Researcher: The target is a GNAT family N-acetyltransferase from Bacteroidota, possibly one domain of it: MNFRIAQEEDLTTLNTISVAAKAYWGYPEAWMQHWHDELTLTTENLINEHVLVLEVDDTIIGFSSLIENNDNYEILHLWLLPTHIGKGFGGKLLEATIEHCVNSNKEIIVEADPHAEAFYQHHGFTTFDKVESFPKGRFLPLMRRKKTAKP
The starting design is a 65-residue minibinder: SEKLVKILYEIAKIALENGISRSYFTPIFATAYNNSKSPEERKMIFKAAQKFTELWMELAKERKQ

In silico complex, binder last:
Amino acid sequence: MNFRIAQEEDLTTLNTISVAAKAYWGYPEAWMQHWHDELTLTTENLINEHVLVLEVDDTIIGFSSLIENNDNYEILHLWLLPTHIGKGFGGKLLEATIEHCVNSNKEIIVEADPHAEAFYQHHGFTTFDKVESFPKGRFLPLMRRKKTAKP
Amino acid sequence: SEKLVKILYEIAKIALENGISRSYFTPIFATAYNNSKSPEERKMIFKAAQKFTELWMELAKERKQ
Repeated sequence: MNFRIAQEEDLTTLNTISVAAKAYWGYPEAWMQHWHDELTLTTENLINEHVLVLEVDDTIIGFSSLIENNDNYEILHLWLLPTHIGKGFGGKLLEATIEHCVNSNKEIIVEADPHAEAFYQHHGFTTFDKVESFPKGRFLPLMRRKKTAKP
Repeated sequence: SEKLVKILYEIAKIALENGISRSYFTPIFATAYNNSKSPEERKMIFKAAQKFTELWMELAKERKQ
């Protein structure tokens, strides 16, 4: 199992993984089309964000993206190939992201997919608000943790 | 190149010593990437940005001790 910084050549693979991971929960095609740009990393995103790749046996199985804002860090992505969901790799990717990319005591926030709220809670995040998403009337848990709150 | 890596290392070190965030530098790399004149130049700028991030993470880890 290996963690590394994303390279430009990874983009096609990462963008396939993000779509596959999001679609794993059975969302309608129209919703997936709405999220297309949000799920698509660009080279500019790779430069501006901390994009960490998880490899197993030279195969990319997942990635994360994290950005530092003035007042916090924000997890923008945390995706696994569907074949690797529910096997503990998500927790390893999350902790590696925090360990490698967070270098202060600022809070780490995430707008979590509702299917992922329990996962983040297990890893020391607490829901403190909600944000409206797509479609209208759908809300995401807004969750936070500090680096030192490792469960 | 070895010279570029050394320069990036020193910039990251000074920035960390003075409490400057990596996010101060990432727009500089992104602007340079977007304004580059050739695919070769863009690739060089991207590689420099990623190397800077690697050096930053290493130096930040060392300073937490």
How does it sit?

Modeller: These structures and outcomes are all predictions, and experiments might disagree. On binder helix 2, R22, T26 and Y33 meet target H50, N48 and I47, respectively. On helix 3, F46 nestles against target L46 and I47, while T53, E54 and M57 surround target I5.

Researcher: Binder A30, on helix 2, grazes target E44, I47 and N48. Does A30L make the binder stickier?

Modeller: Yes, it is predicted to be stickier, and A30L enters the parent sequence, the best design so far. Leucine rests against target E44, probably filling space alanine leaves empty. Binder R22 and T26 also gain hydrogen bonds to target N48.

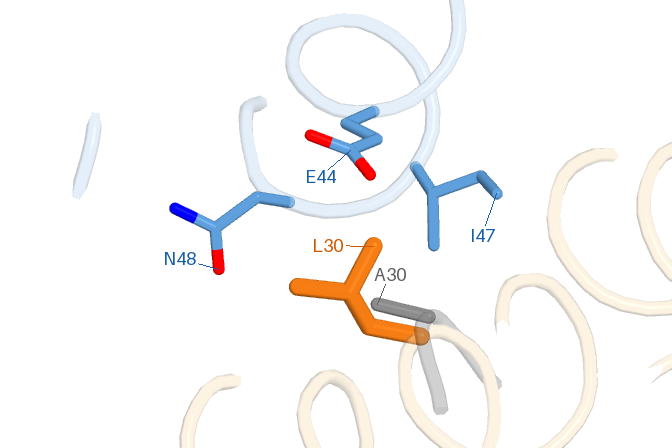
A30L, with the old side chain gray, the new one orange, and target E44, I47 and N48 blue. Throughout, dashed lines are the polar contacts of just the one model drawn; only those that persist from model to model count as bonds in the text.

Researcher: Binder R22 hydrogen-bonds to target H50 and the N48 backbone. What is the net effect of R22I?

Modeller: A predicted net loss in binding, so R22 stays. Isoleucine still lies against target H50, but its side chain cannot hydrogen-bond, which probably explains the loss.

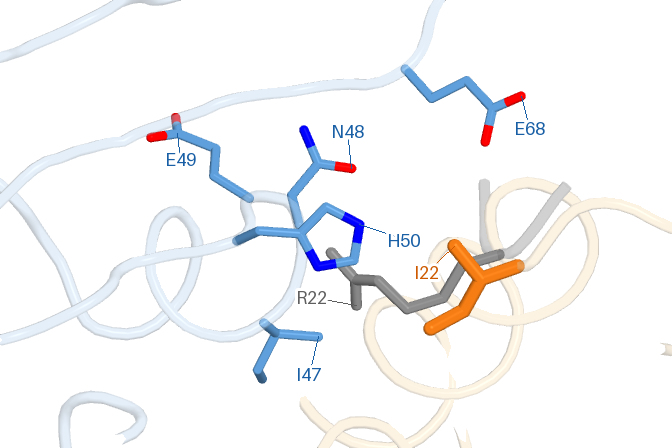
R22I beside target N48, E49 and H50.

Researcher: Binder T26 touches and hydrogen-bonds to target N48. Is T26Y likely to make the binder stickier?

Modeller: No, it is expected to be less sticky, so T26 stays. The pose is too uncertain to read contacts from, though tyrosine may be too bulky here.

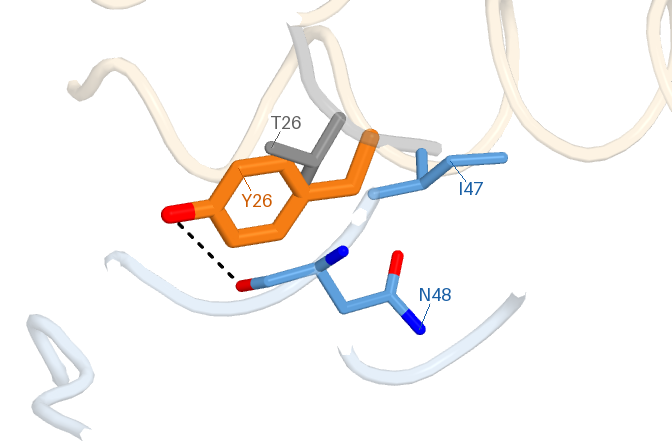
T26Y beside target I47 and N48.

Researcher: Binder F46 sits among target Q7, E8, T43, L46 and I47. Would you expect F46L to loosen the hold?

Modeller: Yes, the modelled hold loosens, so F46 stays. No reliable placement emerges, but leucine plausibly covers less of this patch than the aromatic ring does.

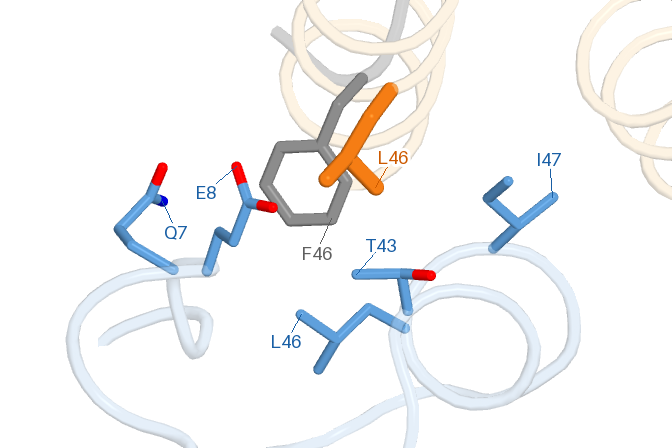
F46L among target Q7, E8, T43, L46 and I47.

Researcher: Binder K64, late in helix 3, forms a salt bridge with target E99 but lies near the positive K147. Does K64I improve affinity over the parent sequence?

Modeller: No, predicted affinity is about equal, and K64 stays. Isoleucine leans on target N103. Losing both an attraction and a repulsion may roughly cancel out.

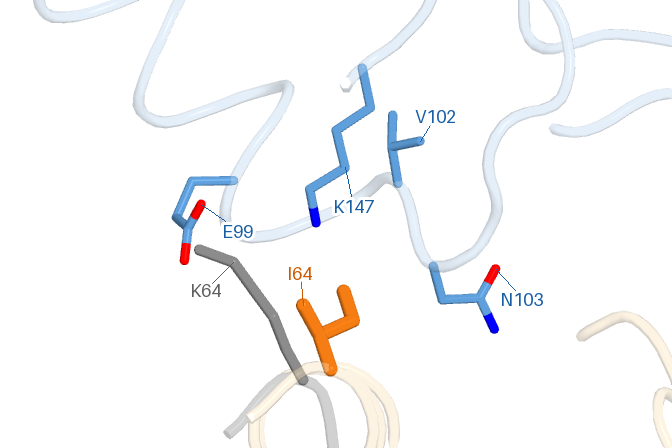
K64I near target E99, N103 and K147.

Researcher: Binder Q50, on helix 3, hydrogen-bonds to the backbone of target A6. Is binding increased, decreased or unchanged by Q50I?

Modeller: Predicted binding is increased, and Q50I is carried forward. Isoleucine meets target L46, while binder M57 gains contact with target L52. A well-fitting hydrophobic contact seems worth more here than the hydrogen bond.

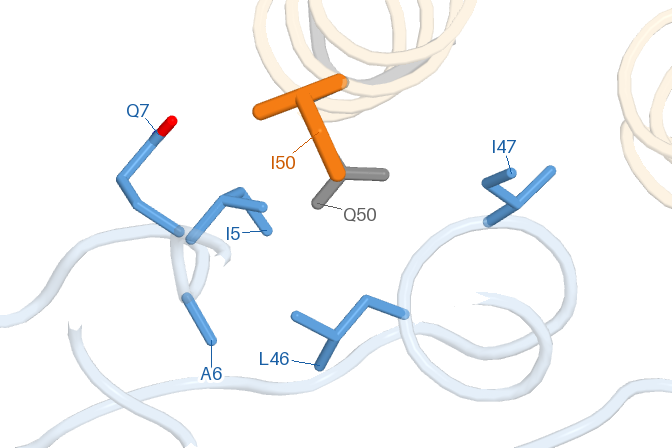
Q50I near target I5, A6 and L46.

Researcher: Binder T53 lies against target I5 and H50. Does T53R make the binder stickier?

Modeller: No, it is computed to be far less sticky, so T53 stays. Arginine hydrogen-bonds to the target backbone at L46, I47 and E49, but binder Y33, I50 and E54 each lose an interaction. Accommodating the long side chain may disturb the surrounding fit.

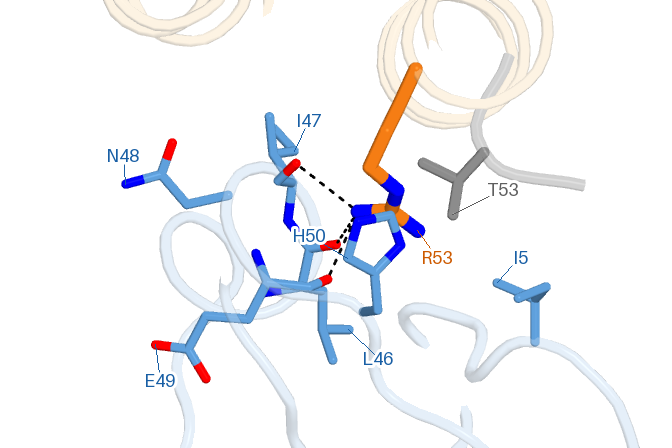
T53R among target I5, L46, I47, E49 and H50.

Researcher: Binder R22 now hydrogen-bonds to target H50 and the backbone of both N48 and E49. What is the net effect of R22I on this parent sequence?

Modeller: A net loss in modelled binding, so it is dropped. Isoleucine keeps only the packing against target H50, and binder T26 loses its hydrogen bond to target N48. Arginine may support a small polar network.

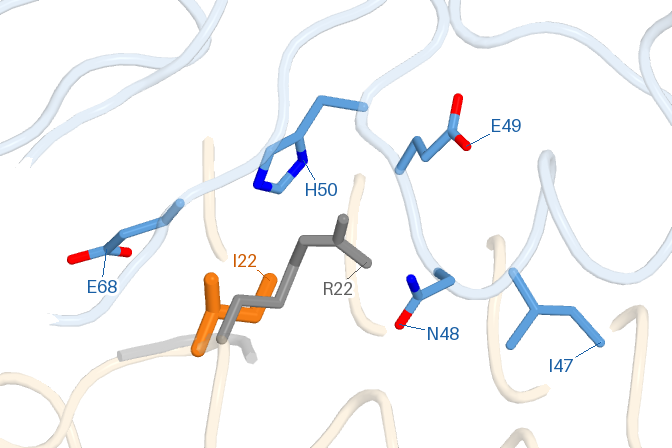
R22I near target N48, E49, H50 and E68.

Researcher: Binder I50 contacts target L46, while binder E54 touches target I5 and hydrogen-bonds to Q7. Is I50F+E54K likely to be stickier?

Modeller: No, it is predicted to be far less sticky, and neither edit is kept. Phenylalanine shifts to target I5 and Q7, and lysine keeps I5 without the Q7 bond. Ring bulk, charge reversal or both could be responsible.

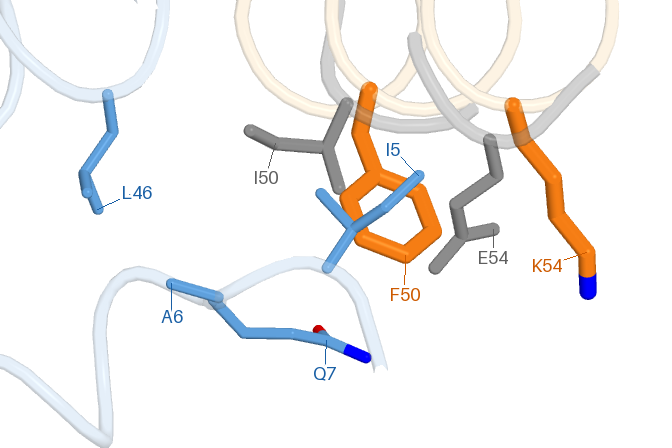
I50F+E54K near target I5, Q7 and L46.

Researcher: Binder M57 reaches target I5, L52 and H100. Would you expect M57L to loosen the hold?

Modeller: Yes, the predicted hold loosens, so the edit is dropped. Leucine touches target I5 and H50 but leaves L52 and H100. Its shorter, branched shape may lack the reach.

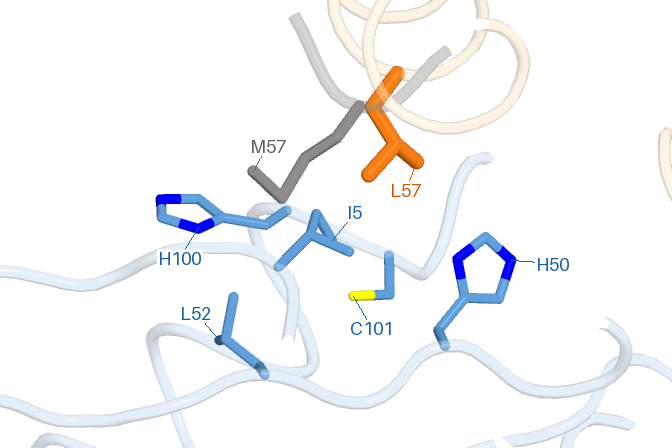
M57L among target I5, H50, L52 and H100.

Researcher: Binder W56, on helix 3, skims target H50 and N103. Binder K64 hydrogen-bonds to the target's E99 backbone, near K147. Does W56K+K64H give better affinity?

Modeller: No, computed affinity is far poorer, and both are discarded. Lysine only brushes the target, histidine hydrogen-bonds to target K147, and binder R22 and T26 lose their bonds to target N48. Tryptophan might support the binder's own fold, but this trial cannot separate the edits.

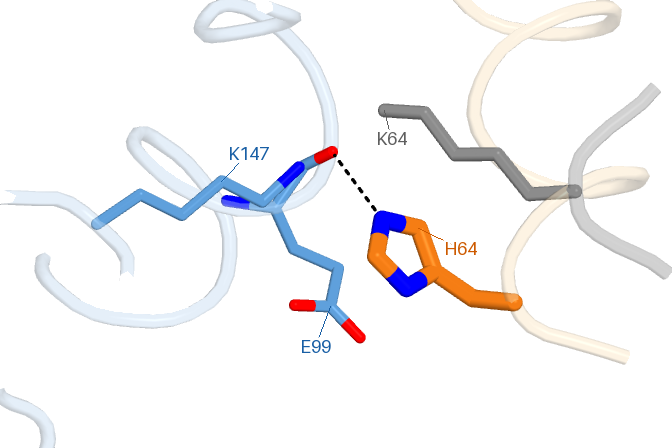
K64H near target E99 and K147, with the old binder laid onto the new pose.

Researcher: Binder N34, on helix 2, and K61, on helix 3, scarcely reach target E44 and H100, respectively. How would you classify the effect of N34K+K61Q on binding?

Modeller: Increased, by prediction, and both join the parent sequence. Glutamine rests on target H100 and hydrogen-bonds to it. Lysine only grazes target E44, though their opposite charges may help. Either edit could supply the gain.

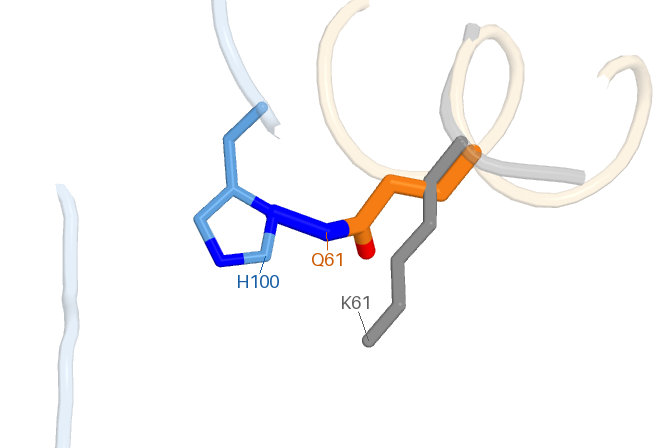
K61Q beside target H100.

Researcher: Binder T26 hydrogen-bonds to target N48, and binder E54 to target Q7. Does T26D+E54D make the binder stickier?

Modeller: No, it is modelled as far less sticky, so neither is kept. Its placement is uncertain, so contacts cannot explain the loss. Aspartate lacks threonine's methyl group and glutamate's reach, and either might matter.

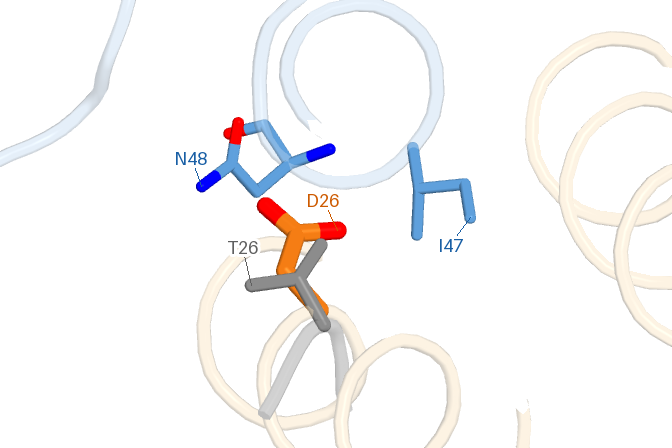
T26D beside target I47 and N48.

Researcher: Binder I50 meets target L46, and binder T53 meets target I5 and H50. What is the net effect of I50Q+T53R?

Modeller: A large predicted loss in binding, so the parent sequence stands. Glutamine regains the target's A6 backbone, and arginine bonds to target I47, E49 and H50, but bonds to target T43 and Q7 disappear. As with T53R alone, the new hydrogen bonds apparently cannot offset the disruption.

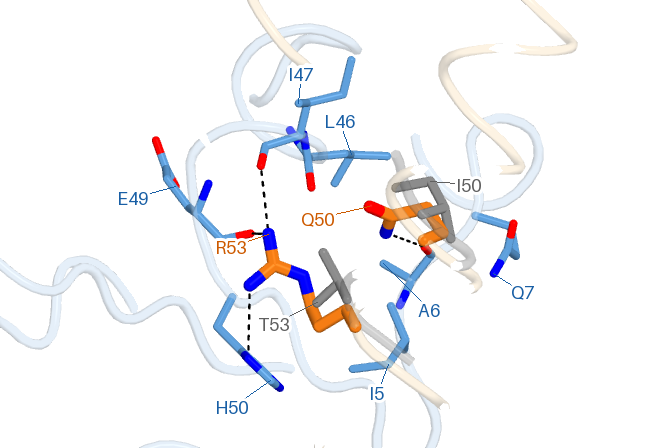
I50Q+T53R near target I5, A6, I47, E49 and H50.

Researcher: Binder M57 contacts target I5, L52 and H100, and binder Q61 hydrogen-bonds to that same histidine. Is M57Q+Q61N likely to be stickier?

Modeller: Yes, it is expected to be stickier, and both are kept. Binder Q57 touches target H100 and hydrogen-bonds to target H50, which loses its bond to binder R22. Binder N61 retains the H100 bond. Glutamine may combine methionine's reach with a polar tip suited to histidine, though neither edit is tested alone.

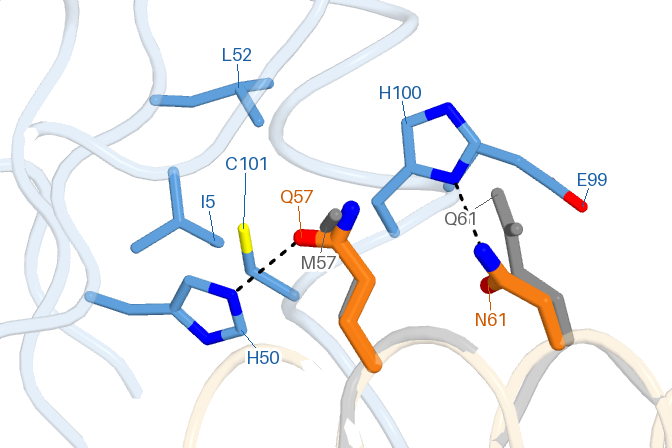
M57Q+Q61N near target I5, H50, L52 and H100.

Researcher: Binder T53 still lies against target I5 and H50. Would you expect T53R to loosen this parent sequence's hold?

Modeller: Yes, the computed hold loosens greatly, so T53 stays. Arginine again bonds to the target backbone, while binder I50 loses target L46 and binder S21 loses its bond to target E68. Crowding remains a plausible cause.

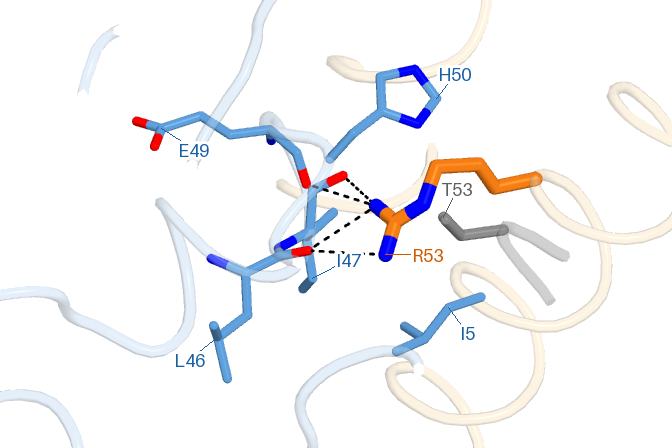
T53R beside target L46, I47, E49 and H50.

Researcher: Binder R22 and T53 both touch target H50, and T53 also meets target I5. Does R22L+T53E give better affinity?

Modeller: No, predicted affinity is far poorer, and both are dropped. There is no dependable pose to inspect. Burying a charge beside target I5 could be costly, as could removing arginine.

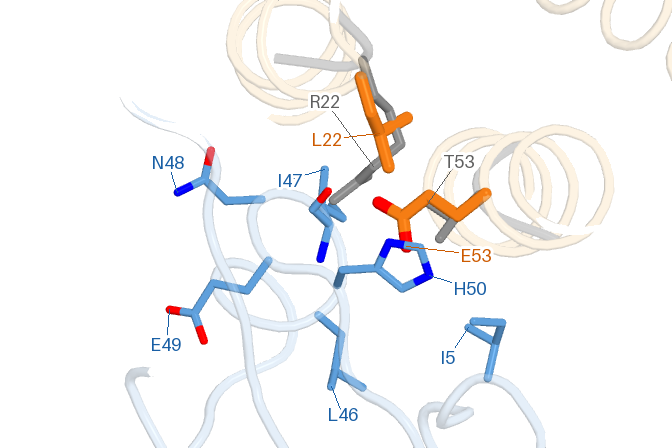
R22L+T53E near target I5 and H50, with the variant laid onto the earlier design's pose.

Researcher: Which design is best overall?

Modeller: A30L+N34K+Q50I+M57Q+K61N, predicted to bind far better than the start, with a confidently modelled interface: SEKLVKILYEIAKIALENGISRSYFTPIFLTAYKNSKSPEERKMIFKAAIKFTELWQELANERKQ

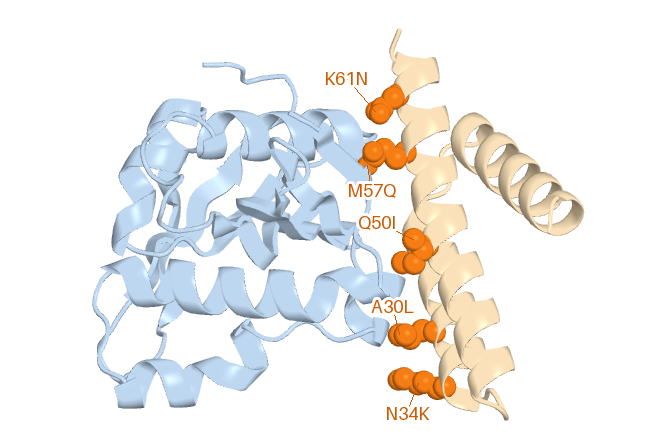
The final complex, with the target pale blue, the binder pale orange and the changed side chains as orange spheres.

Researcher: What does this target want from a binder?

Modeller: The predictions favor a closely fitted hydrophobic center: aromatic F46 and aliphatic I50 on the binder against target L46, L30 against target E44, and compact T53 against target I5 and H50. Around it, they favor hydrogen bonds from binder T26 to target N48, Y33 to target T43 and E54 to target Q7, with the Q57 and N61 pair meeting the target's histidines.

They disfavor arginine at binder position 53, tyrosine at 26, leucine at 46 or 57, and isoleucine in place of R22. Extra hydrogen bonds appear not to pay when they disturb the neighboring fit.